The target was a META domain-containing protein from Aquimarina, of which this sequence may represent a single domain: MKYSFSITFLALLLLINCNSTSSAKQDKTLTPNQSEPDGTYLVTKLYGEDVSEHKLTIVFDSEKKTISGFSGCNTYSCGYTIEKENISFGLPMYSKMYCAKTDQLEKDFFKALSETQLKNTNKSLLKLSNNTTEAIVAKKEQ

The site combined a patch of β-strands with neighboring loops, and it was approached by a helical minibinder of 73 residues. All structures and binding effects described here were computed, and none was measured. The starting binder sequence was: GSYESGYDAQRELWRHLEERGLEDEIEDGRRLFAKALRNADPNMSEEEFEEFARRFRRKMEERLRRKGKPVPQ

Predicted complex (target, then binder):
Amino acid sequence: MKYSFSITFLALLLLINCNSTSSAKQDKTLTPNQSEPDGTYLVTKLYGEDVSEHKLTIVFDSEKKTISGFSGCNTYSCGYTIEKENISFGLPMYSKMYCAKTDQLEKDFFKALSETQLKNTNKSLLKLSNNTTEAIVAKKEQ
Amino acid sequence: GSYESGYDAQRELWRHLEERGLEDEIEDGRRLFAKALRNADPNMSEEEFEEFARRFRRKMEERLRRKGKPVPQ
């Protein structure tokens, strides 16, 4: 009889362990999409202004943990770190051209990236924000 | 770090090309810079990016020389 209790208790623990880890999901109606962005996004809003005509892009490479693209005058790249909805971009490296017409747009774009703390994505949209401002809205291209 | 890191090395090159209306060379430079960035360490320090920018400028100057185009002073 002394092993009967231990065997039954051990078997129940194994069954509980197999069952318990797969079912806890957060409510998706109020939480950001947790999948990591990948591929090309076209920026449509910057600080609430429609900027679609300027063809700003954010190309995620989830293998390298980089973004790259066109920032209004220049080609740019920077690294990022990500955990669920939390994202932080490093210093952008860019081609240092000067374009008078888009200089402020480019500065605002890089500022928006530097202030980003949160991402929210679905199949077609990317939103980059902090606790007070959703500075960037972008739509996914193919 | 700052967004202006490496500015003088590159800005001088781009200004040189712009002032001379060398639009084909500017477009070539854009493509070359984008390729170089794709192959670069995404976590370069500011000092490393300054070196990257100096290497890029030297590469562009060599290409200008091969095409018989003026190079920055």
């Amino acid at each position: 009889m002394k092993y009967s209790f231990s065997i039954t208790f051990l078997a129940l623990l194994l069954l509980i362990n197999c069952n318990s880890t797969s079912s806890a999901k957060q409510d998706k109606t109020l939480t950001p999409n947790q999948s990591e962005p990948d591929g090309t996004y076209l920026v449509t809003k910057l600080y609430g202004e429609d900027v679609s005509e300027h063809k700003l892009t954010i190309v995620f490479d989830s293998e390298k943990k980089t973004i790259s693209g066109f920032s209004g005058c220049n080609t740019y790249s920077c690294g990022y770190t990500i955990e669920k909805e939390n994202i932080s971009f490093g210093l952008p490296m860019y081609s240092k051209m000067y374009c008078a017409k888009t200089d402020q747009l480019e500065k605002d774009f890089f500022k928006a990236l530097s202030e980003t703390q949160l991402k929210n994505t679905n199949k077609s949209l990317l939103k980059l924000s902090n606790n007070t401002t959703e500075a960037i809205v972008a739509k996914k291209e193919q | 770090g700052s967004y202006e890191s490496g500015y003088d090395a590159q800005r001088e090159l781009w200004r040189h090309l712009e002032e001379r209306g060398l639009e084909d060379e500017i477009e070539d430079g854009r493509r070359l810079f984008a390729k170089a960035l794709r192959n670069a360490d995404p976590n370069m320090s500011e000092e490393e990016f300054e070196e990257f920018a100096r290497r890029f400028r030297r590469k562009m100057e060599e290409r200008l020389r091969r095409k018989g185009k003026p190079v920055p002073q």

The binder's first helix lay along the target loop running from M93 to M97. Its second helix reached both that loop and the strand carrying T75, Y76 and S77, while its third helix touched target M93. Each variant was made from the best design so far, the incumbent, and compared with it.

The first replacement, P42Y, changed a binder loop proline that rested on target T66. Carrying P42Y, the binder was predicted to form a weaker interaction than the incumbent. The variant could not be placed confidently on the target. Proline restricts the backbone, so its removal may have loosened the loop.

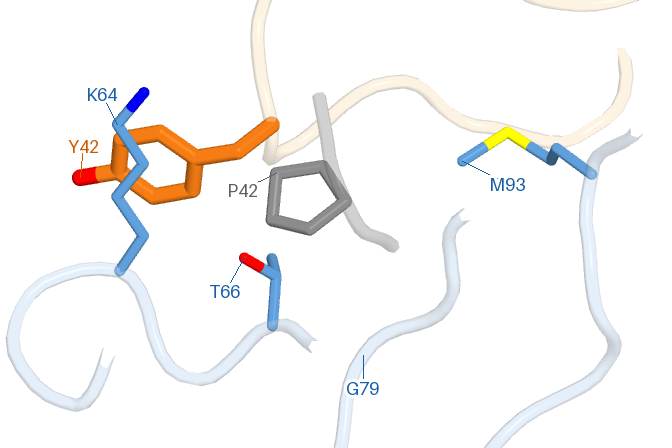
P42Y near target K64, T66, G79 and M93, with the old side chain in gray, the new one in orange and target residues in blue. The close-ups each come from a single predicted structure, whose polar contacts are dashed; the discussion ignores those that don't recur across predictions.

R30K altered an arginine in the binder's second helix that lay against target M97. The modelled interaction kept about the strength of the incumbent's, and the arginine stayed. Lysine also leaned on M97, probably because both side chains offer a long hydrocarbon stem to the methionine.

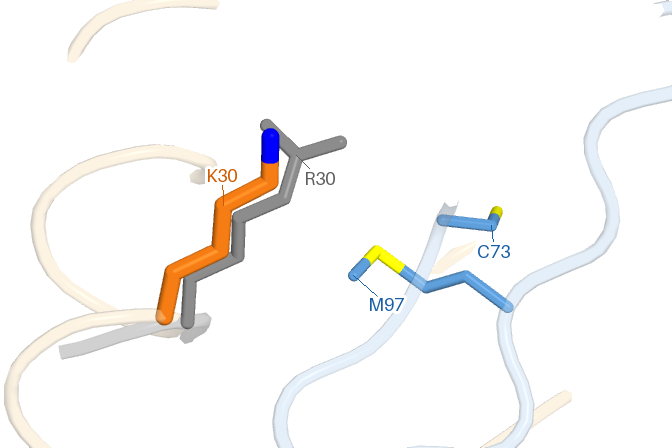
R30K with target C73 and M97.

Farther along that helix, F33V replaced a ring that packed against target Y94 and S95. F33V was predicted to weaken binding greatly. No reliable pose emerged, but the short, branched valine would presumably have left much of the ring's space empty.

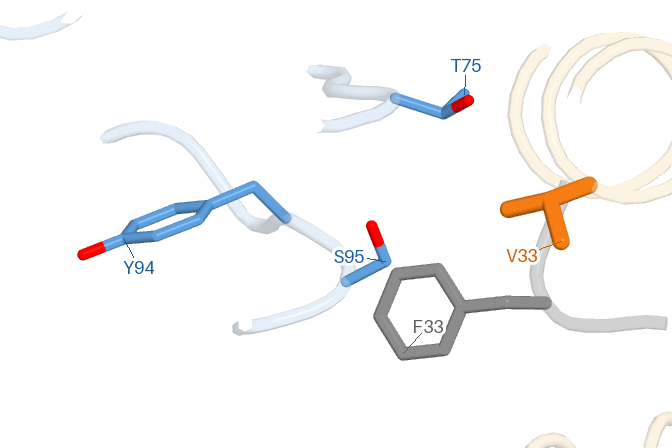
F33V with target T75, Y94 and S95.

Q10H changed a first-helix glutamine that hydrogen-bonded to the backbone of target Y94 and touched S95 and K96. The binder bearing Q10H underperformed the incumbent in the prediction, and its position on the target was uncertain. Histidine can form hydrogen bonds too, but its rigid ring may not reproduce the reach and geometry of glutamine's amide.

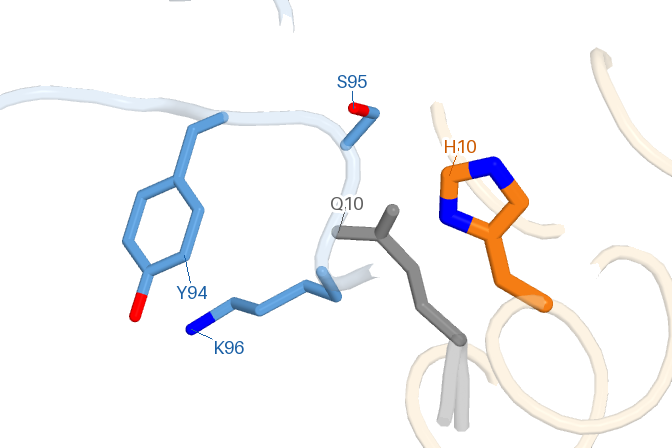
Q10H with target Y94, S95 and K96.

F33L put leucine in place of the binder ring beside target Y94 and S95. The resulting complex was expected to hold together far less tightly than the incumbent's. As with valine, no dependable pose was found, suggesting that hydrophobicity alone could not stand in for a flat aromatic face.

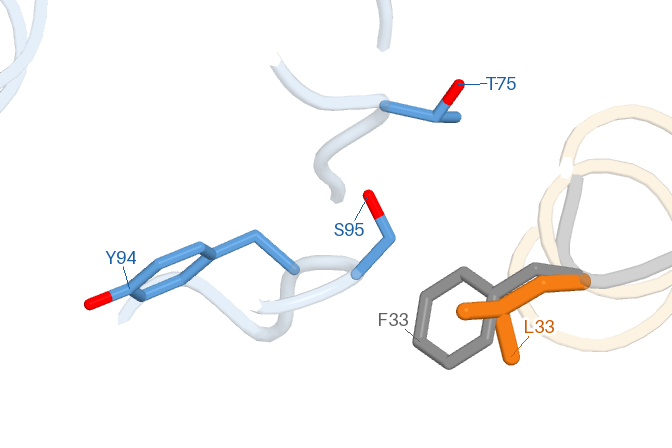
F33L, laid onto the earlier design's pose, with target T75, Y94 and S95.

P42K returned to the binder proline on target T66. With lysine there, the computed interaction was weaker than the incumbent's, and the binding geometry was unresolved. That two such different side chains both fell short pointed to proline itself, perhaps its hold on the loop's shape.

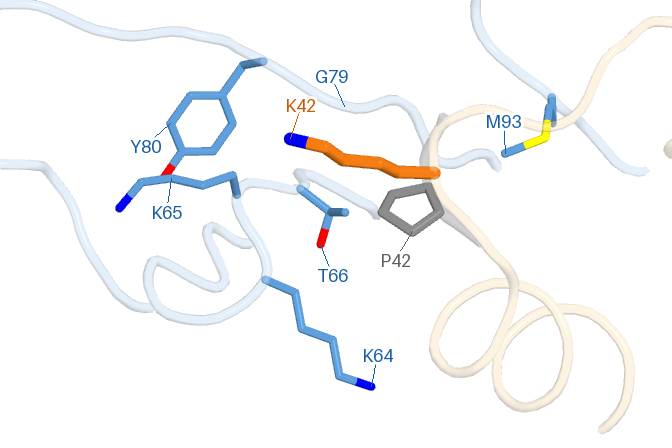
P42K with target K64, K65, T66, G79, Y80 and M93.

Next door, N43I changed a binder loop asparagine that had no steady contact with the target. The predicted interaction lost strength against the incumbent. The variant had no trustworthy pose, and contacts did not explain the loss. Asparagine tolerates turn conformations that isoleucine disfavors, so the effect may have been indirect.

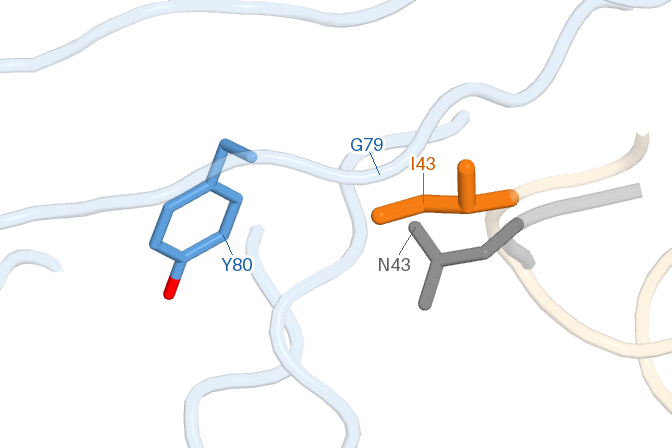
N43I, laid onto the earlier design's pose, with target G79 and Y80.

Y7N replaced a tyrosine in the binder's first helix that packed against target K96. Y7N improved predicted binding, and this variant became the incumbent. The smaller asparagine still touched K96, while binder R11 now sat close to that lysine, a pairing of like charges. These contacts did not account for the gain, though a medium-sized polar side chain may simply have fitted better than the bulky ring.

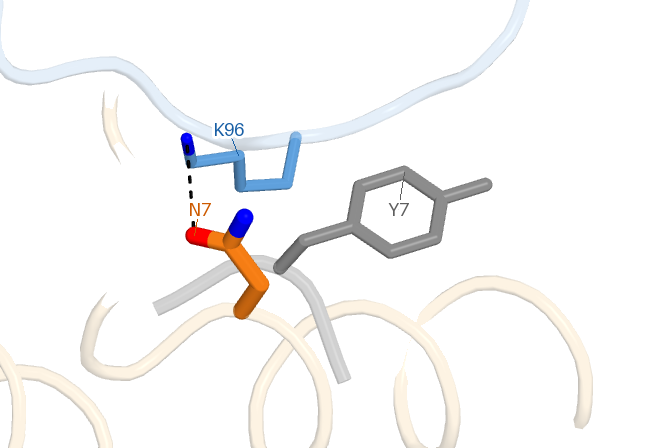
Y7N with target K96.

F33Y added a hydroxyl to the binder ring lying on target Y94 and S95. The binder bearing it was predicted to underperform the incumbent. Tyrosine kept the packing and formed a hydrogen bond to the Y94 backbone, but binder Q10 lost touch with S95. Preserving the ring apparently limited the damage, while the hydroxyl may have disturbed its neighbor. An added hydrogen bond need not be a net gain.

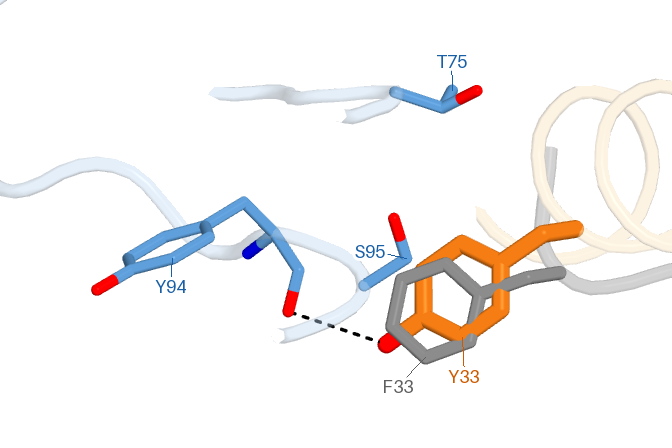
F33Y with target T75, Y94 and S95.

W14L exchanged a first-helix tryptophan that spanned target S95, K96 and M97. The modelled complex bound far less tightly than the incumbent's. It had no well-defined arrangement, and leucine was probably too small to cover the stretch of loop that the indole had covered.

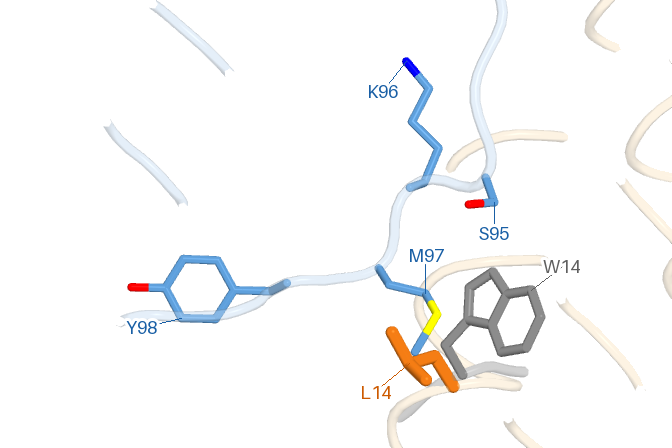
W14L, laid onto the earlier design's pose, with target S95, K96, M97 and Y98.

R11K changed the binder arginine that packed against target K96 and held a positive charge near it. Carrying R11K, the binder formed a predicted interaction that roughly matched the incumbent's, so R11 was retained. Lysine kept the packing without the close approach of like charges, which suggested that this repulsion had cost little.

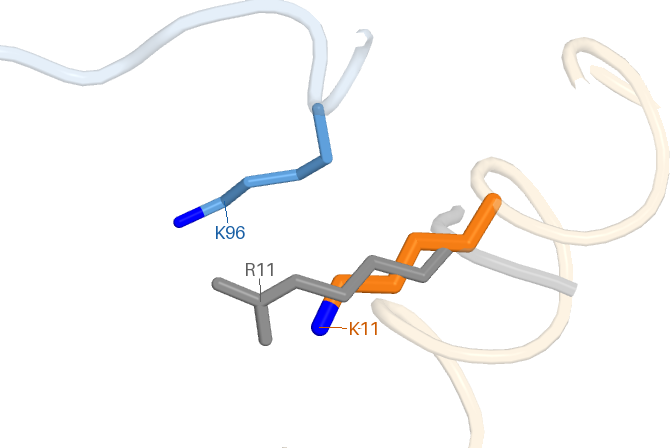
R11K with target K96.

E18Q turned a first-helix glutamate, which made no consistent target contact, into its neutral amide. The computed interaction gained greatly in strength, and the variant, now carrying both Y7N and E18Q, became the incumbent. Q18 packed on target M97 and hydrogen-bonded to the backbone of Y98. The likely advantage was that an amide can donate a hydrogen bond, which a carboxylate cannot, and is cheaper to shield from water beside a methionine.

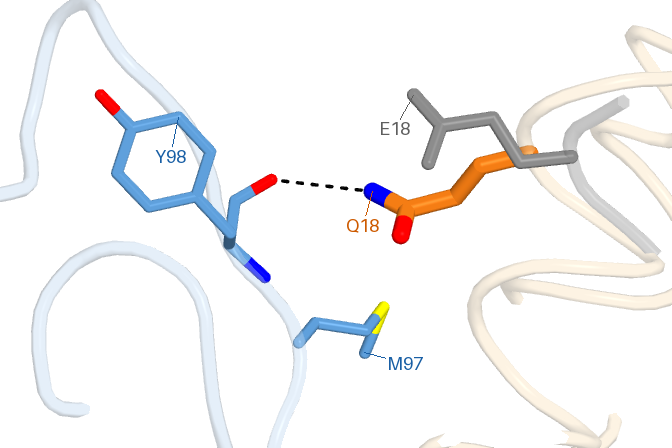
E18Q with target M97 and Y98.

Q10F replaced the binder glutamine that by now hydrogen-bonded to the backbones of target Y94 and K96, besides packing on S95 and K96. Q10F sharply weakened predicted binding. Phenylalanine preserved the packing but not the hydrogen bonds, while binder W14 gained a bond to the S95 backbone and lost contact with K96. Filling the space was apparently no substitute for satisfying the loop's polar backbone.

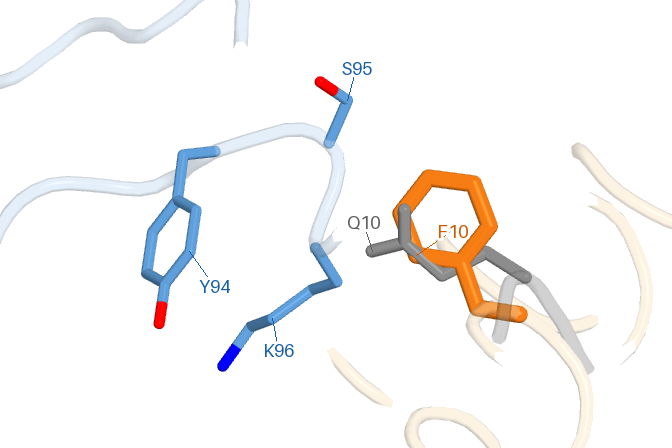
Q10F with target Y94, S95 and K96.

In the binder's third helix, F49S replaced a ring that rested on target M93. The binder bearing F49S fell far behind the incumbent in the prediction. Serine made no lasting target contact, and binder L37 took up contact with T75 as A34 lost it. The ring had probably both covered M93 and helped to seat the second helix.

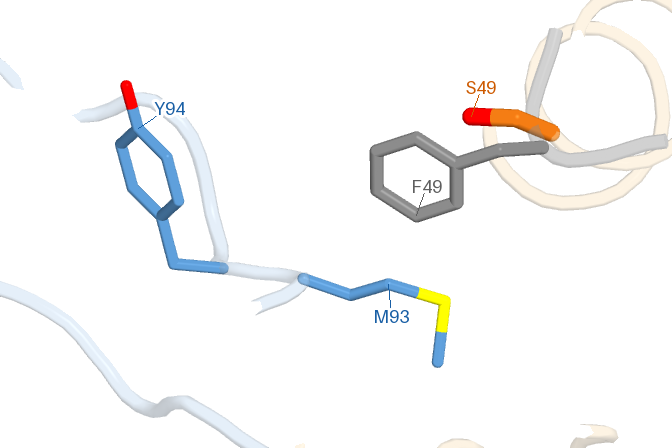
F49S with target M93 and Y94.

L37R changed a second-helix leucine nestled against target Y76, S77 and M93. The complex was predicted to be much less tightly bound than the incumbent's. Arginine hydrogen-bonded to S77 and still touched S77 and M93, but no longer Y76. The new bond probably could not repay the cost of putting a charge where a compact nonpolar group had fitted.

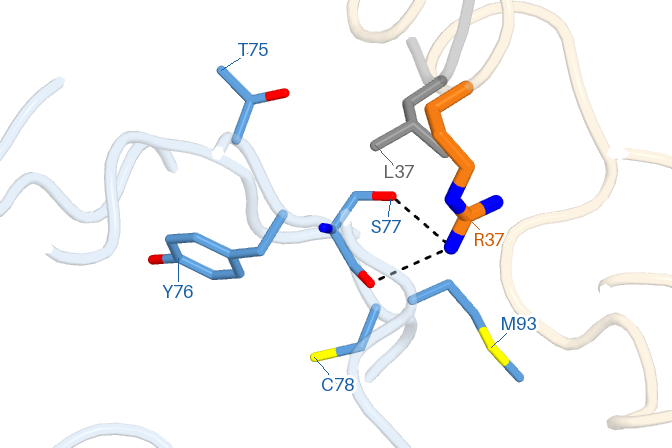
L37R with target T75, Y76, S77, C78 and M93.

F49M substituted methionine for the binder ring on target M93. Carrying F49M, the binder was expected to interact far more weakly than the incumbent. Methionine reached L91 as well as M93, yet binder A34 again parted from T75. Taken with the serine result, this suggested that the ring's rigid bulk mattered more than merely reaching the target.

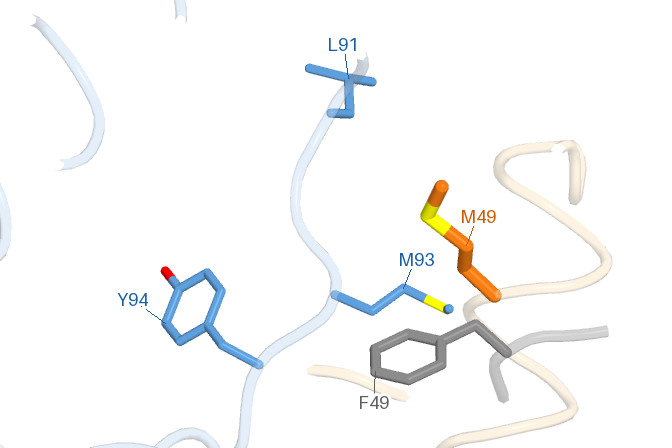
F49M with target L91, M93 and Y94.

N7S shortened the binder asparagine that lay against target K96. The modelled interaction lost strength against the incumbent. Serine only grazed K96. Since tyrosine had also done less well than asparagine, the position seemed to prefer an intermediate size, long enough to reach the lysine without much bulk.

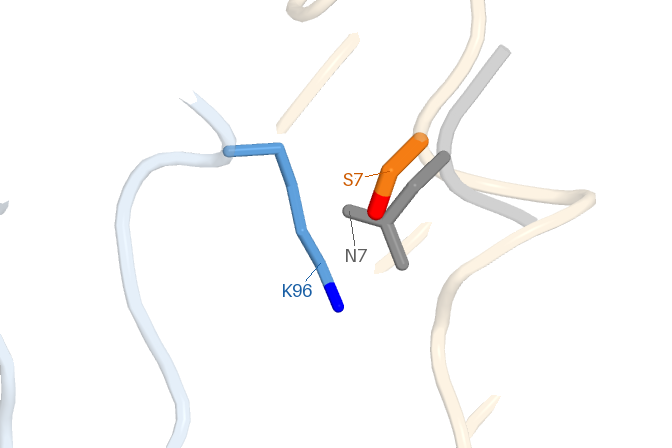
N7S with target K96.

Q10K put lysine in place of the binder glutamine bonded to the backbones of target Y94 and K96. Q10K was predicted to weaken binding severely, and no convincing pose was obtained. Lysine cannot both donate and accept hydrogen bonds as an amide does, and it would have brought a positive charge near K96. Like histidine and phenylalanine, it presumably lacked the amide's fit to this backbone.

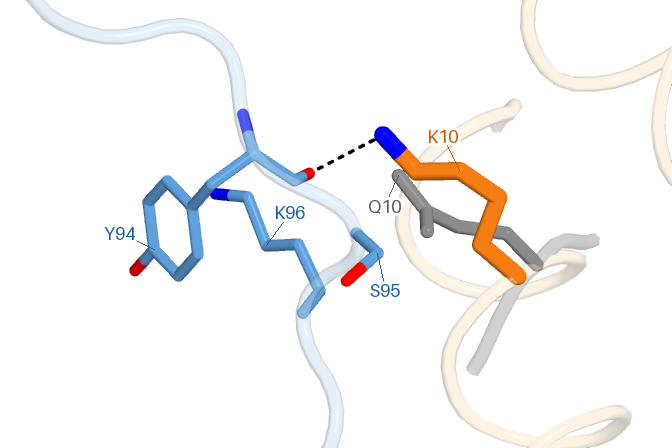
Q10K with target Y94, S95 and K96.

F33L was tried again, now alongside Y7N and E18Q, removing the ring that packed on target Y94 and S95. This binder underperformed the incumbent by a wide predicted margin. Leucine touched T75 and S95 but not Y94. Binder N7 and R30 gained hydrogen bonds involving Y94 and T75, respectively, but Q10 lost its packing on S95 and K96 and its bond to the K96 backbone. The phenyl ring thus seemed to support Q10 as well as cover Y94.

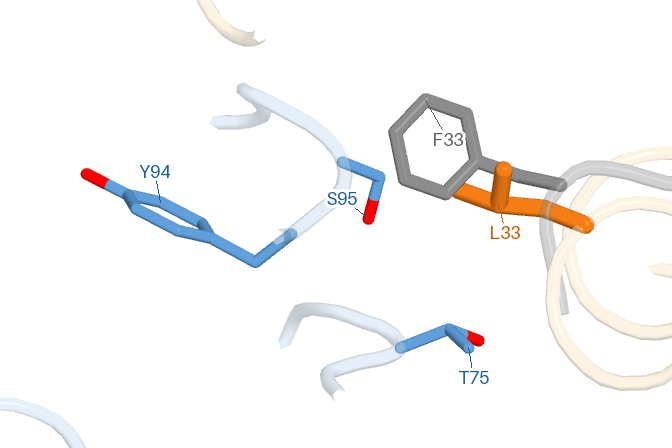
F33L with target T75, Y94 and S95.

The best design overall carried Y7N and E18Q. It had a confidently modelled interface and was predicted to bind far better than the starting design. Its sequence was: GSYESGNDAQRELWRHLQERGLEDEIEDGRRLFAKALRNADPNMSEEEFEEFARRFRRKMEERLRRKGKPVPQ

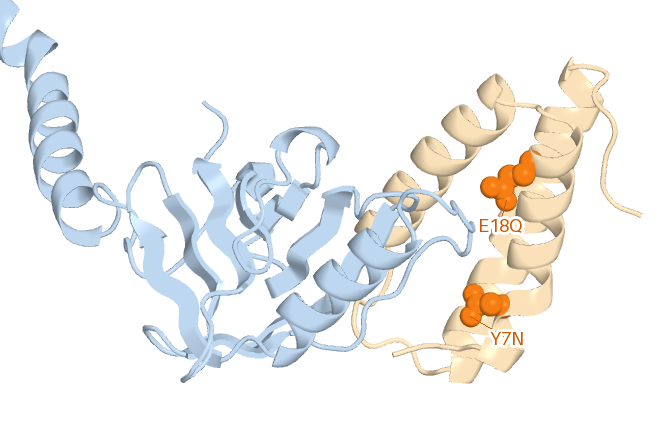
The final complex, with the target in pale blue, the binder in pale orange and the side chains changed by Y7N and E18Q as orange spheres.

For this target, the predictions favored a binder that met the M93 to Y98 loop with neutral amides and well-fitted rings. Glutamines at binder positions 10 and 18 hydrogen-bonded to the loop's backbone, and asparagine suited position 7 beside target K96. Among the rings, binder W14 covered S95 to M97, F33 lay on Y94 and S95, and F49 rested on M93. Binder L37 supplied nonpolar packing between the strand and M93. Proline and asparagine were preferred at binder loop positions 42 and 43, whereas positions 11 and 30 accepted either arginine or lysine.

The predictions argued against trading those rings for smaller or more flexible side chains, adding a hydroxyl at position 33, replacing Q10, or placing a charge at position 18 or 37. New contacts were generally not worth having when they displaced the existing packing or backbone hydrogen bonds.